# Side-chain replacements in an antibody Fv against VapC

The target was the bacterial ribonuclease VapC.

Target sequence: MFDTDVLIWALRGNQRSAKTIDGAESLEVSIINYMELLQGGRNKNERHMIRAFLGDLGFNILPLSENIGHRAGIYMEQYSLKAELGIADALIAATAVERGLLLCTGNAKHYRNIEGVSLQVFRP

Starting Fv, with heavy (H:) and light (L:) chains each numbered sequentially: VH: QVQLQESGPGLVKPSETLSLTCTVSGGVSRYGTYTWIRQPPGKGLEWIGYIFLGRTTTYNPSLKSRVTISVDTSKSQFSLKLSSVTAADTAVYYCATIGFSPETFLTGIDVWGHGTTVTVSS VL: DIQMTQSPSSVSASVGDRVTITCRASQGISSSLAWYQQKPGKAPKLLIYAADNLESGVPSRFSGSGSGTDFTLTISSLQPEDFATYYCQQYYDTPFTFGQGTKVEIK

Structure prediction before any mutation:
């Protein structure tokens, strides 16, 4: 499962992110990552390119579920004050854990202390 | 820095197909955005279209049925074909890239080729 | 299509002058605007993107401002090498469109 920052690096033409995406057996993102990408698109053309990027490469956009919501809630209880964990990061982490997926991210500090999260650290 | 160089015939007969190639130093990225722009003599700039992900194309509606942009990553090239040309297609043709920044996704057209003059004449 | 209208069409100025060029979009384009400089016989060169972001290697005397429909390129102290034609361009939506250009001539 890919975090938003890895996808942004790929859209910028970064070779390491392209190799990481091209090497993956399956391509997954959380619905939260999708919404973050769309929010980053500042115009109609950029939003079109974001949708084409995910669609043409065959990304699966993973929805939220009841179990994901409950887990993210637990993560917020445990980590929001101590680690300043945001709602988006909690939902992304919970999605990865509930789906049994490795989370590929360049922002390992957001996730490294969250119980059950398996990380693939990305360096651009 | 990436460098772009246009190549192709400078003279094309009316009703024929204009075919140009752009060679990209350092190679064509699968994730890059590549574009063509033209400038008729003494006139302003006209965007022709772009190609994204090696296959996702968007063309200026004024040219849409006549234009094809494609990528050949093995040759580090992207190309323009414009069919059924007339004298109105006489212009300097530029290949270029559309850049990215961390803050804005796309930037403007950041790296331009030198331009190649194409004249449509019998 | 989004139409881009530049003003003035030409300007004559002396070295050291402050030069201001305006660009108006026919509809809101947020900050998705770029400025280009073109010298005779040369390709255009990107100066500014996202309305106010200076491209790497561009002198700091160039600046951009605006959002929505009204945009400005400013040259704070005109230099002999700044004599050129300047174009604005929107990239909010396709087709990408350019202004008609502003020719800056040095007296």
């Amino acid at each position: 499962m890919f975090d938003t920052d890895v996808l942004i690096w790929a859209l910028r033409g970064n070779q390491r992110s392209a190799k990481t995406i091209d090497g993956a057996e399956s391509l997954e993102v959380s619905i939260i990552n999708y919404m973050e990408l769309l929010q980053g698109g500042r115009n109609k053309n950029e939003r079109h390119m974001i949708r084409a990027f995910l669609g043409d490469l065959g990304f699966n956009i993973l929805p939220l579920s009841e179990n994901i919501g409950h887990r993210a809630g637990i993560y917020m209880e445990q980590y929001s004050l101590k680690a300043e964990l945001g709602i988006a990061d909690a939902l992304i982490a919970a999605t990865a854990v509930e789906r049994g997926l490795l989370l590929c991210t360049g922002n390992a500090k957001h996730y490294r202390n969250i119980e059950g999260v398996s990380l693939q650290v990305f360096r651009p | 820095q990436v460098q772009l160089q246009e190549s192709g015939p400078g003279l094309v007969k009316p009703s024929e197909t204009l075919s140009l190639t752009c060679t990209v130093s350092g190679g064509v990225s699968r994730y890059g955005t590549y574009t063509w722009i033209r400038q008729p003599p003494g006139k302003g700039l006209e965007w022709i279209g772009y190609i994204f992900l090696g296959r996702t194309t968007t063309y200026n509606p004024s040219l849409k049925s006549r234009v094809t942009i494609s990528v050949d990553t093995s040759k580090s090239q992207f190309s323009l074909k414009l069919s059924s040309v007339t004298a109105a297609d006489t212009a300097v043709y530029y290949c270029a890239t559309i850049g990215f920044s961390p803050e804005t996704f796309l930037t403007g057209i950041d790296v331009w080729g030198h331009g190649t003059t194409v004249t449509v004449s019998s | 299509d989004i139409q881009m209208t530049q003003s003035p069409s030409s300007v004559s100025a002396s070295v050291g002058d402050r030069v201001t060029i305006t660009c108006r979009a026919s509809q809101g384009i947020s900050s998705s605007l770029a400025w280009y400089q073109q010298k005779p016989g040369k390709a255009p060169k990107l100066l500014i993107y996202a309305a106010d972001n200076l491209e790497s290697g561009v002198p700091s005397r160039f600046s951009g401002s605006g959002s929505g429909t009204d945009f400005t390129l400013t040259i704070s102290s005109l230099q002999p090498e700044d004599f050129a034609t300047y174009y604005c361009q929107q990239y909010y939506d396709t087709p990408f469109t350019f202004g008609q250009g502003t020719k800056v001539e040095i007296k």

Every structure and binding outcome here was computed, and none comes from a measurement.

## H:p.Tyr50Leu and H:p.Phe105Pro

H:Tyr50 in CDR-H2 hydrogen-bonded to target Asn45 and lay against Met49, while H:Phe105 in CDR-H3 contacted target Leu11, Glu46 and Ile50. With leucine and proline in their places, the modelled interface deteriorated sharply. Neither new residue kept a steady contact, so the loss of either aromatic ring could have been responsible.

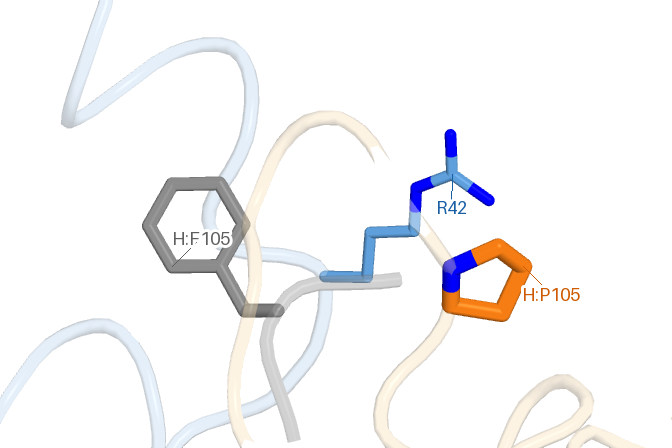
H:p.Phe105Pro near target Arg42, with the old binder overlaid on the new pose, the old side chain gray, the new one orange and the target blue. The close-ups each come from a single predicted structure, whose polar contacts are dashed; the text goes by what most predictions agree on, which may be fewer bonds.

## H:p.Tyr31Arg and H:p.Leu53Met

H:Tyr31 in CDR-H1 touched target Ala18, Phe53 and Leu57 and hydrogen-bonded to Asp22. H:Leu53 in CDR-H2 met target Phe53 and Asp56. This design ranked about level with the start, which remained the running best. H:Arg31 formed a salt bridge with Asp22 and still reached Ala18 and Leu57, while H:Met53 kept only Phe53. The charge pair may have offset the lost packing.

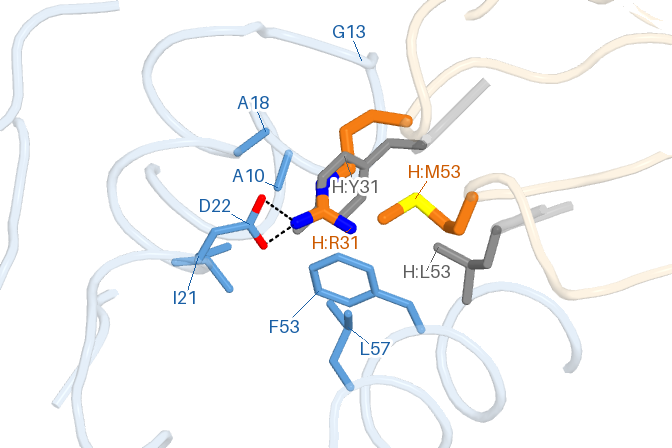
H:p.Tyr31Arg and H:p.Leu53Met with target residues including Ala18, Asp22, Phe53 and Leu57.

## H:p.Thr56Lys and H:p.Thr58Asn

In CDR-H2, H:Thr56 hydrogen-bonded to target Asp56, and H:Thr58 only grazed target His48. The design was predicted to bind much better and became the running best. H:Lys56 made a salt bridge with Asp56 and rested against Ala52, whereas H:Asn58 just brushed Asn45. Elsewhere, H:Phe105 gained target Leu37 and Met49. Lysine suits an acidic neighbour, but this pair could not show which replacement mattered.

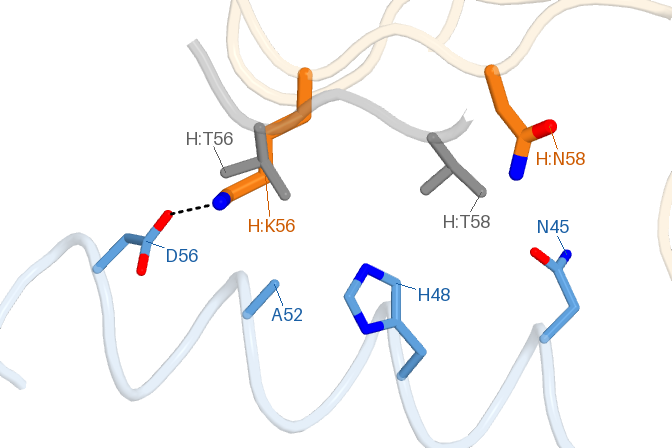
H:p.Thr56Lys and H:p.Thr58Asn with target Asn45, His48, Ala52 and Asp56.

## H:p.Ser29Asn and H:p.Phe100Ile

H:Ser29 in CDR-H1 sat against target Gly13. H:Phe100 in CDR-H3 covered target Leu11, Arg12 and Met49, with a backbone hydrogen bond to Arg12. The modelled interaction got much weaker, and the pair was dropped. H:Asn29 added a hydrogen bond to the Gly13 backbone, but H:Ile100 merely touched Arg12. A shorter, branched side chain probably could not span the same surface as the ring.

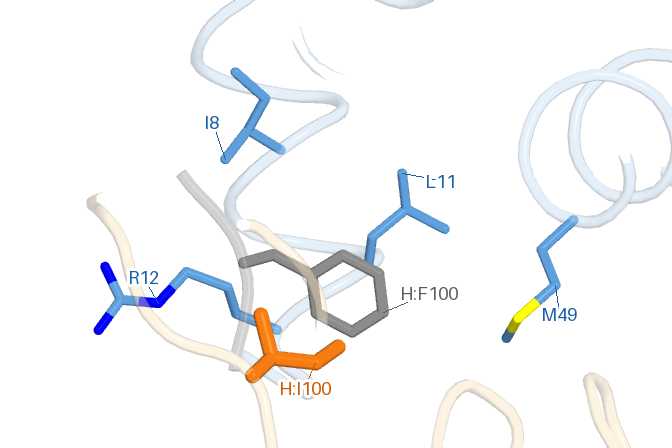
H:p.Phe100Ile with target Ile8, Leu11, Arg12 and Met49.

## H:p.Phe100Glu and H:p.Phe105Ser

Both phenylalanines touched target Leu11 and Met49, with H:Phe100 also reaching Arg12 and H:Phe105 reaching Leu37, Glu46 and Ile50. Replacing them was predicted to impair binding severely, so both stayed. H:Glu100 touched Arg12 without forming a salt bridge, and H:Ser105 only hydrogen-bonded to the Gly40 backbone. Polar side chains seemed a poor match for this largely hydrophobic patch.

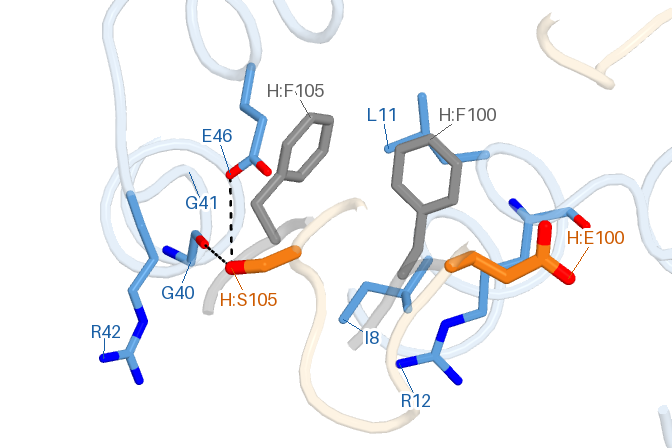
H:p.Phe100Glu and H:p.Phe105Ser with target residues including Leu11, Arg12, Gly40 and Glu46.

## H:p.Leu106Ile

H:Leu106 in CDR-H3 lay against target Glu46 and Met49 and hydrogen-bonded to Glu46 through its backbone. With isoleucine the modelled interface improved, giving a new running best. H:Ile106 kept the Glu46 interactions but lost Met49, so the contacts did not explain the gain. Branching closer to the backbone may have favoured a useful loop shape.

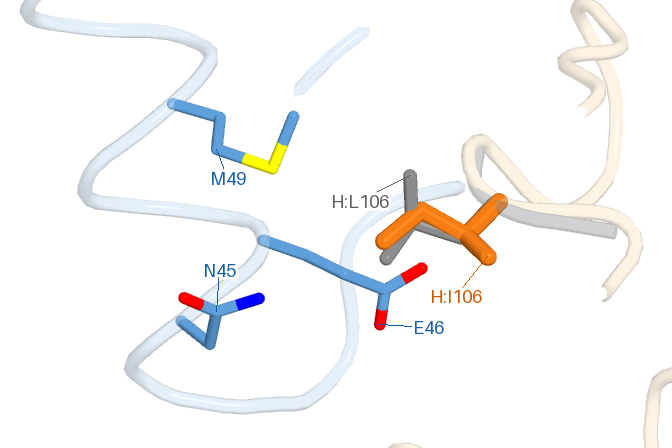
H:p.Leu106Ile with target Asn45, Glu46 and Met49.

## H:p.Phe105Leu

The H:Phe105 ring now met target Leu11, Glu46, Met49 and Ile50. The leucine design ranked lower and was set aside. H:Leu105 kept Glu46 and Ile50 and picked up Gly41, but no longer reached Leu11 or Met49. Because this replacement came alone, it suggested that the site needed the ring's size and shape as well as hydrophobicity.

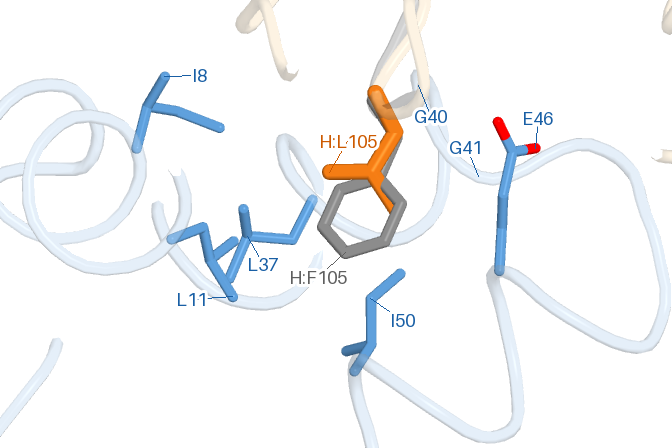
H:p.Phe105Leu with target residues including Leu11, Gly41, Glu46 and Ile50.

## H:p.Thr33Trp and H:p.Phe105Asn

H:Thr33 in CDR-H1 made only glancing contact with target Leu11 and Met49, both of which H:Phe105 touched along with Glu46 and Ile50. This design was predicted to bind far worse and was discarded. H:Trp33 settled against Met49, and H:Asn105 hydrogen-bonded to Glu46 but lost the hydrophobic partners. That loss was a likely cause, although the bulky tryptophan could have contributed.

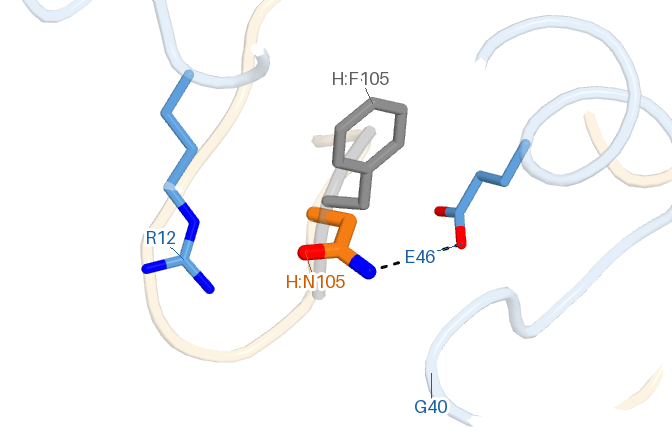
H:p.Phe105Asn with target Arg12, Gly40 and Glu46, the old binder overlaid on the new pose.

## H:p.Tyr31Ile and H:p.Arg55Gly

H:Tyr31 contacted target Ala10, Ala18, Ile21, Phe53 and Leu57 and hydrogen-bonded to Asp22. H:Arg55 in CDR-H2 formed a salt bridge with target Asp56. The modelled interaction got weaker, leaving the running best unchanged. H:Ile31 retained most of the hydrophobic contacts but lost Ile21 and Asp22, and H:Gly55 had no lasting partner. Each replacement removed an interaction with an aspartate, and either might have been costly.

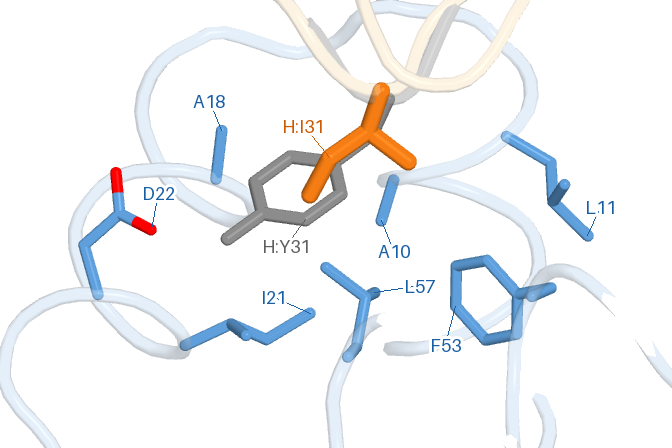
H:p.Tyr31Ile with target residues including Ala18, Ile21, Asp22 and Phe53.

## H:p.Gly26Leu and H:p.Val28Gln

In CDR-H1, H:Gly26 skimmed target Gln15, and the backbone of H:Val28 hydrogen-bonded to it. Predicted binding was essentially unchanged, and the pair was not kept. H:Leu26 stayed peripheral and H:Gln28 made the same bond, as one would expect for an interaction that uses the main chain.

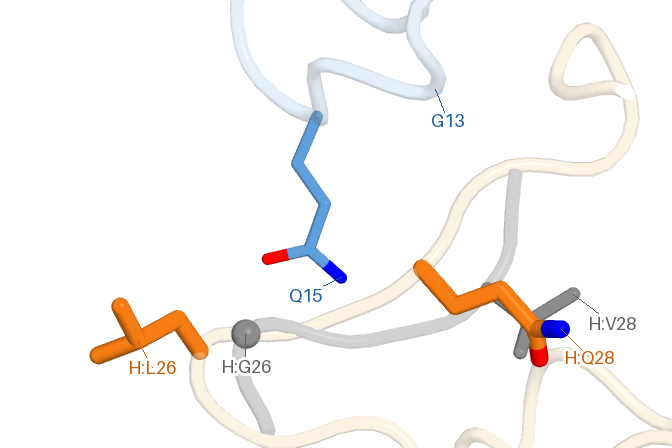
H:p.Gly26Leu and H:p.Val28Gln with target Gly13 and Gln15.

## H:p.Gly26Lys

Here the only residue replaced was H:Gly26, on the fringe of target Gln15. The design ranked about the same, so glycine remained. H:Lys26 hardly reached Gln15 either, and its charge apparently found no partner.

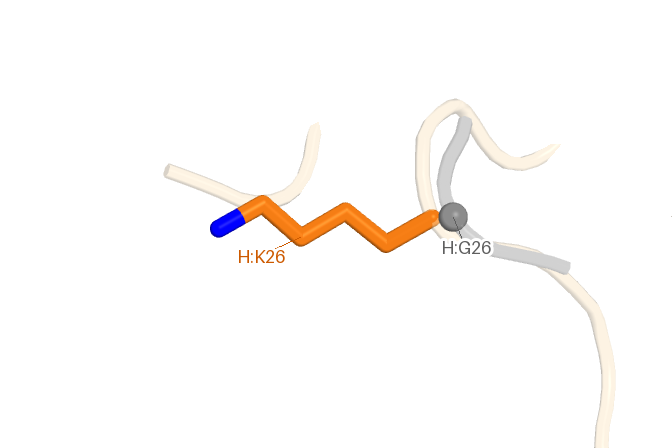
H:p.Gly26Lys, with no target residue near enough to be drawn.

## H:p.Pro102Thr and H:p.Phe105Tyr

H:Pro102 in CDR-H3 touched target Ile8, while H:Phe105 contacted Leu11, Glu46, Met49 and Ile50. The modelled interface deteriorated greatly, and neither replacement was retained. H:Thr102 still met Ile8. H:Tyr105 hydrogen-bonded to the Leu37 backbone and gained Ile8, Gly40 and Gly41, but left Leu11 and Met49. The hydroxyl may have drawn the ring out of place, or losing proline may have loosened the loop.

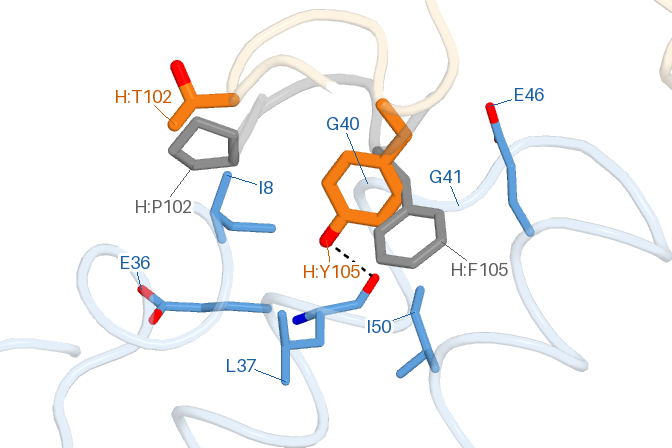
H:p.Pro102Thr and H:p.Phe105Tyr with target residues including Ile8, Leu37, Gly40 and Ile50.

## L:p.Thr94Leu and L:p.Phe96Trp

L:Thr94 and L:Phe96 in CDR-L3 were both in marginal contact with target Asn45. The pair was predicted to improve binding and joined the running best. L:Leu94 rested properly against Asn45, while L:Trp96 still only brushed it. The longer leucine plausibly filled a gap, though its effect was not separated from that of the tryptophan.

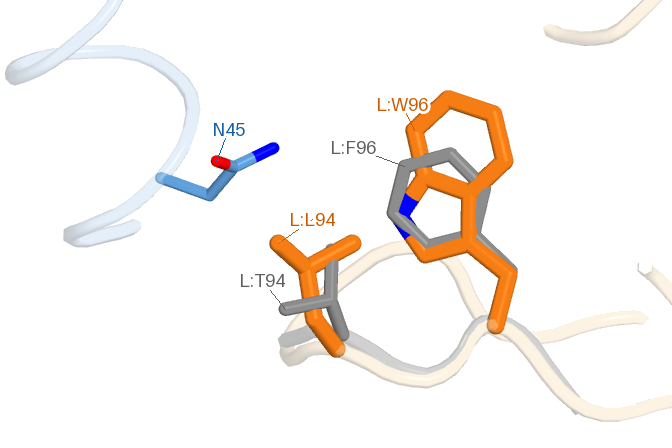
L:p.Thr94Leu and L:p.Phe96Trp with target Asn45.

## H:p.Phe105Lys and L:p.Ser30Trp

H:Phe105 was surrounded by target Leu11, Leu37, Glu46, Met49 and Ile50, whereas L:Ser30 in CDR-L1 had no consistent contact. The design ranked far lower and was not carried forward. L:Trp30 reached target Arg42. H:Lys105 hydrogen-bonded to the backbones of Glu36 and Gln39 but lost Leu11 and Met49. Placing a charge among hydrophobic residues probably cost more than those bonds returned, though the tryptophan was not tested alone.

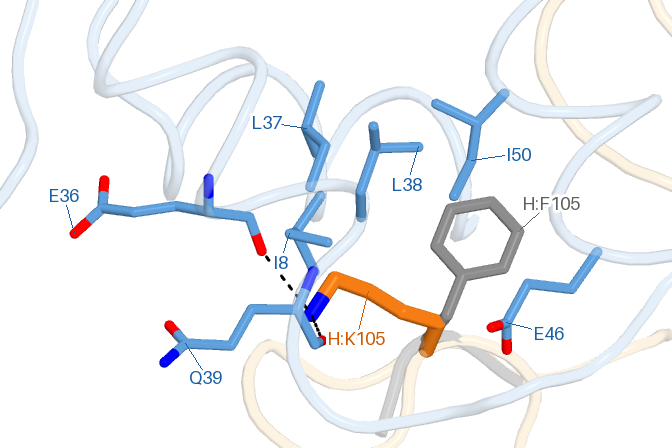
H:p.Phe105Lys with target residues including Glu36, Leu37, Gln39 and Ile50.

## H:p.Lys56Thr

This replacement restored the original threonine where H:Lys56 touched target Ala52 and formed a salt bridge with Asp56. The modelled interaction stayed about as strong, and the running best kept lysine. H:Thr56 made no steady contact, and H:Arg55 also lost its bridge to Asp56. Those bridges therefore seemed dispensable in this background, which cautioned against crediting the earlier gain to lysine alone.

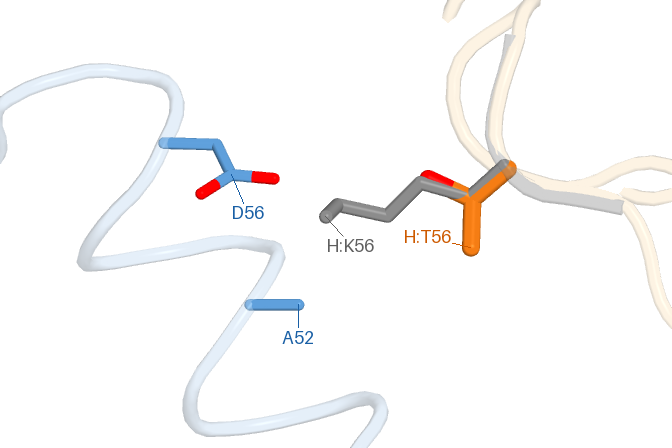
H:p.Lys56Thr with target Ala52 and Asp56.

## H:p.Tyr50Arg and H:p.Phe52Ile

H:Tyr50 hydrogen-bonded to target Asn45, and its CDR-H2 neighbour H:Phe52 lay against target Leu11 and Met49. Together the replacements were predicted to impair binding heavily, and they were dropped. H:Arg50 preserved the Asn45 bond and touched Met49, while H:Ile52 kept Met49 but lost Leu11. Poorer coverage of Leu11 was one likely reason, and the new charge beside Met49 was another.

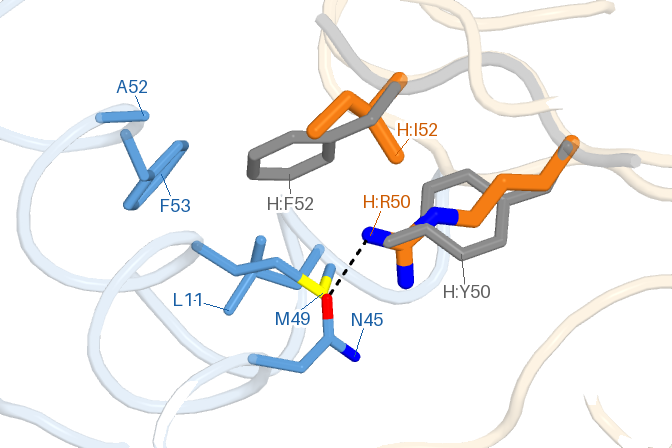
H:p.Tyr50Arg and H:p.Phe52Ile with target residues including Leu11, Asn45 and Met49.

## H:p.Tyr31Lys and H:p.Phe100Tyr

H:Tyr31 hydrogen-bonded to target Asp22 amid Ala10, Ala18, Ile21, Phe53 and Leu57. H:Phe100 covered target Ile8, Leu11, Arg12 and Met49. The modelled interface held roughly steady, so the running best stood. H:Tyr100 reproduced the phenylalanine's contacts. H:Lys31 kept the hydrophobic partners and formed a salt bridge with Asp22, while H:Arg30 lost its own, so one bridge may simply have displaced another.

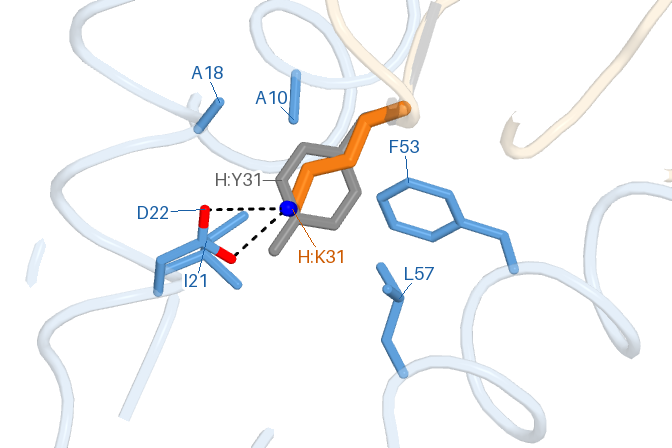
H:p.Tyr31Lys with target Ala10, Ala18, Ile21, Asp22, Phe53 and Leu57.

## What the predictions favour against VapC

The best design overall carried H:p.Thr56Lys, H:p.Thr58Asn, H:p.Leu106Ile, L:p.Thr94Leu and L:p.Phe96Trp. It ranked far higher than the start, with a confidently predicted interface.

Final sequence: VH: QVQLQESGPGLVKPSETLSLTCTVSGGVSRYGTYTWIRQPPGKGLEWIGYIFLGRKTNYNPSLKSRVTISVDTSKSQFSLKLSSVTAADTAVYYCATIGFSPETFITGIDVWGHGTTVTVSS VL: DIQMTQSPSSVSASVGDRVTITCRASQGISSSLAWYQQKPGKAPKLLIYAADNLESGVPSRFSGSGSGTDFTLTISSLQPEDFATYYCQQYYDLPWTFGQGTKVEIK

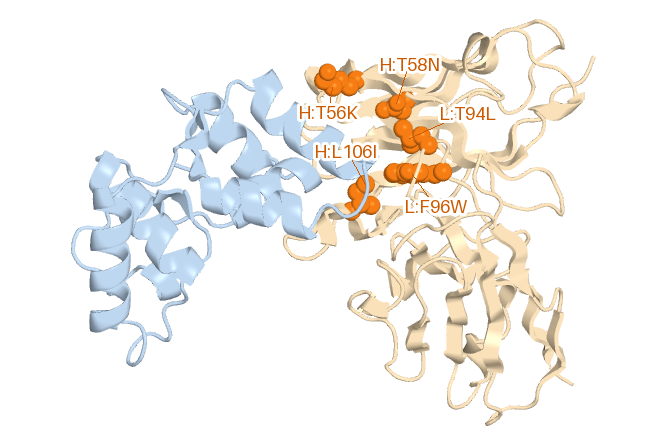
The final complex, with the target pale blue, the binder pale orange and side chains that differ from the start as orange spheres.

The predictions favoured aromatic rings over the helical patch around target Leu11 and Met49. Phenylalanine at H:105 had the clearest support, since every design that replaced it ranked lower, including leucine on its own. Paired replacements also pointed to phenylalanine at H:52, tyrosine at H:50, and phenylalanine or tyrosine at H:100.

At H:31, the models accepted tyrosine, arginine or lysine, all long enough to cross a hydrophobic surface and make a polar contact with target Asp22. They preferred isoleucine to leucine at H:106, beside target Glu46, and the pairing of L:Leu94 and L:Trp96 near target Asn45. H:Lys56 with H:Asn58 was favoured too, although the bridges to target Asp56 appeared optional. Replacements at H:26 and H:28 made little difference.

The main thing the predictions argued against was trading the central rings for smaller, polar or charged side chains, even when the replacement offered a new hydrogen bond.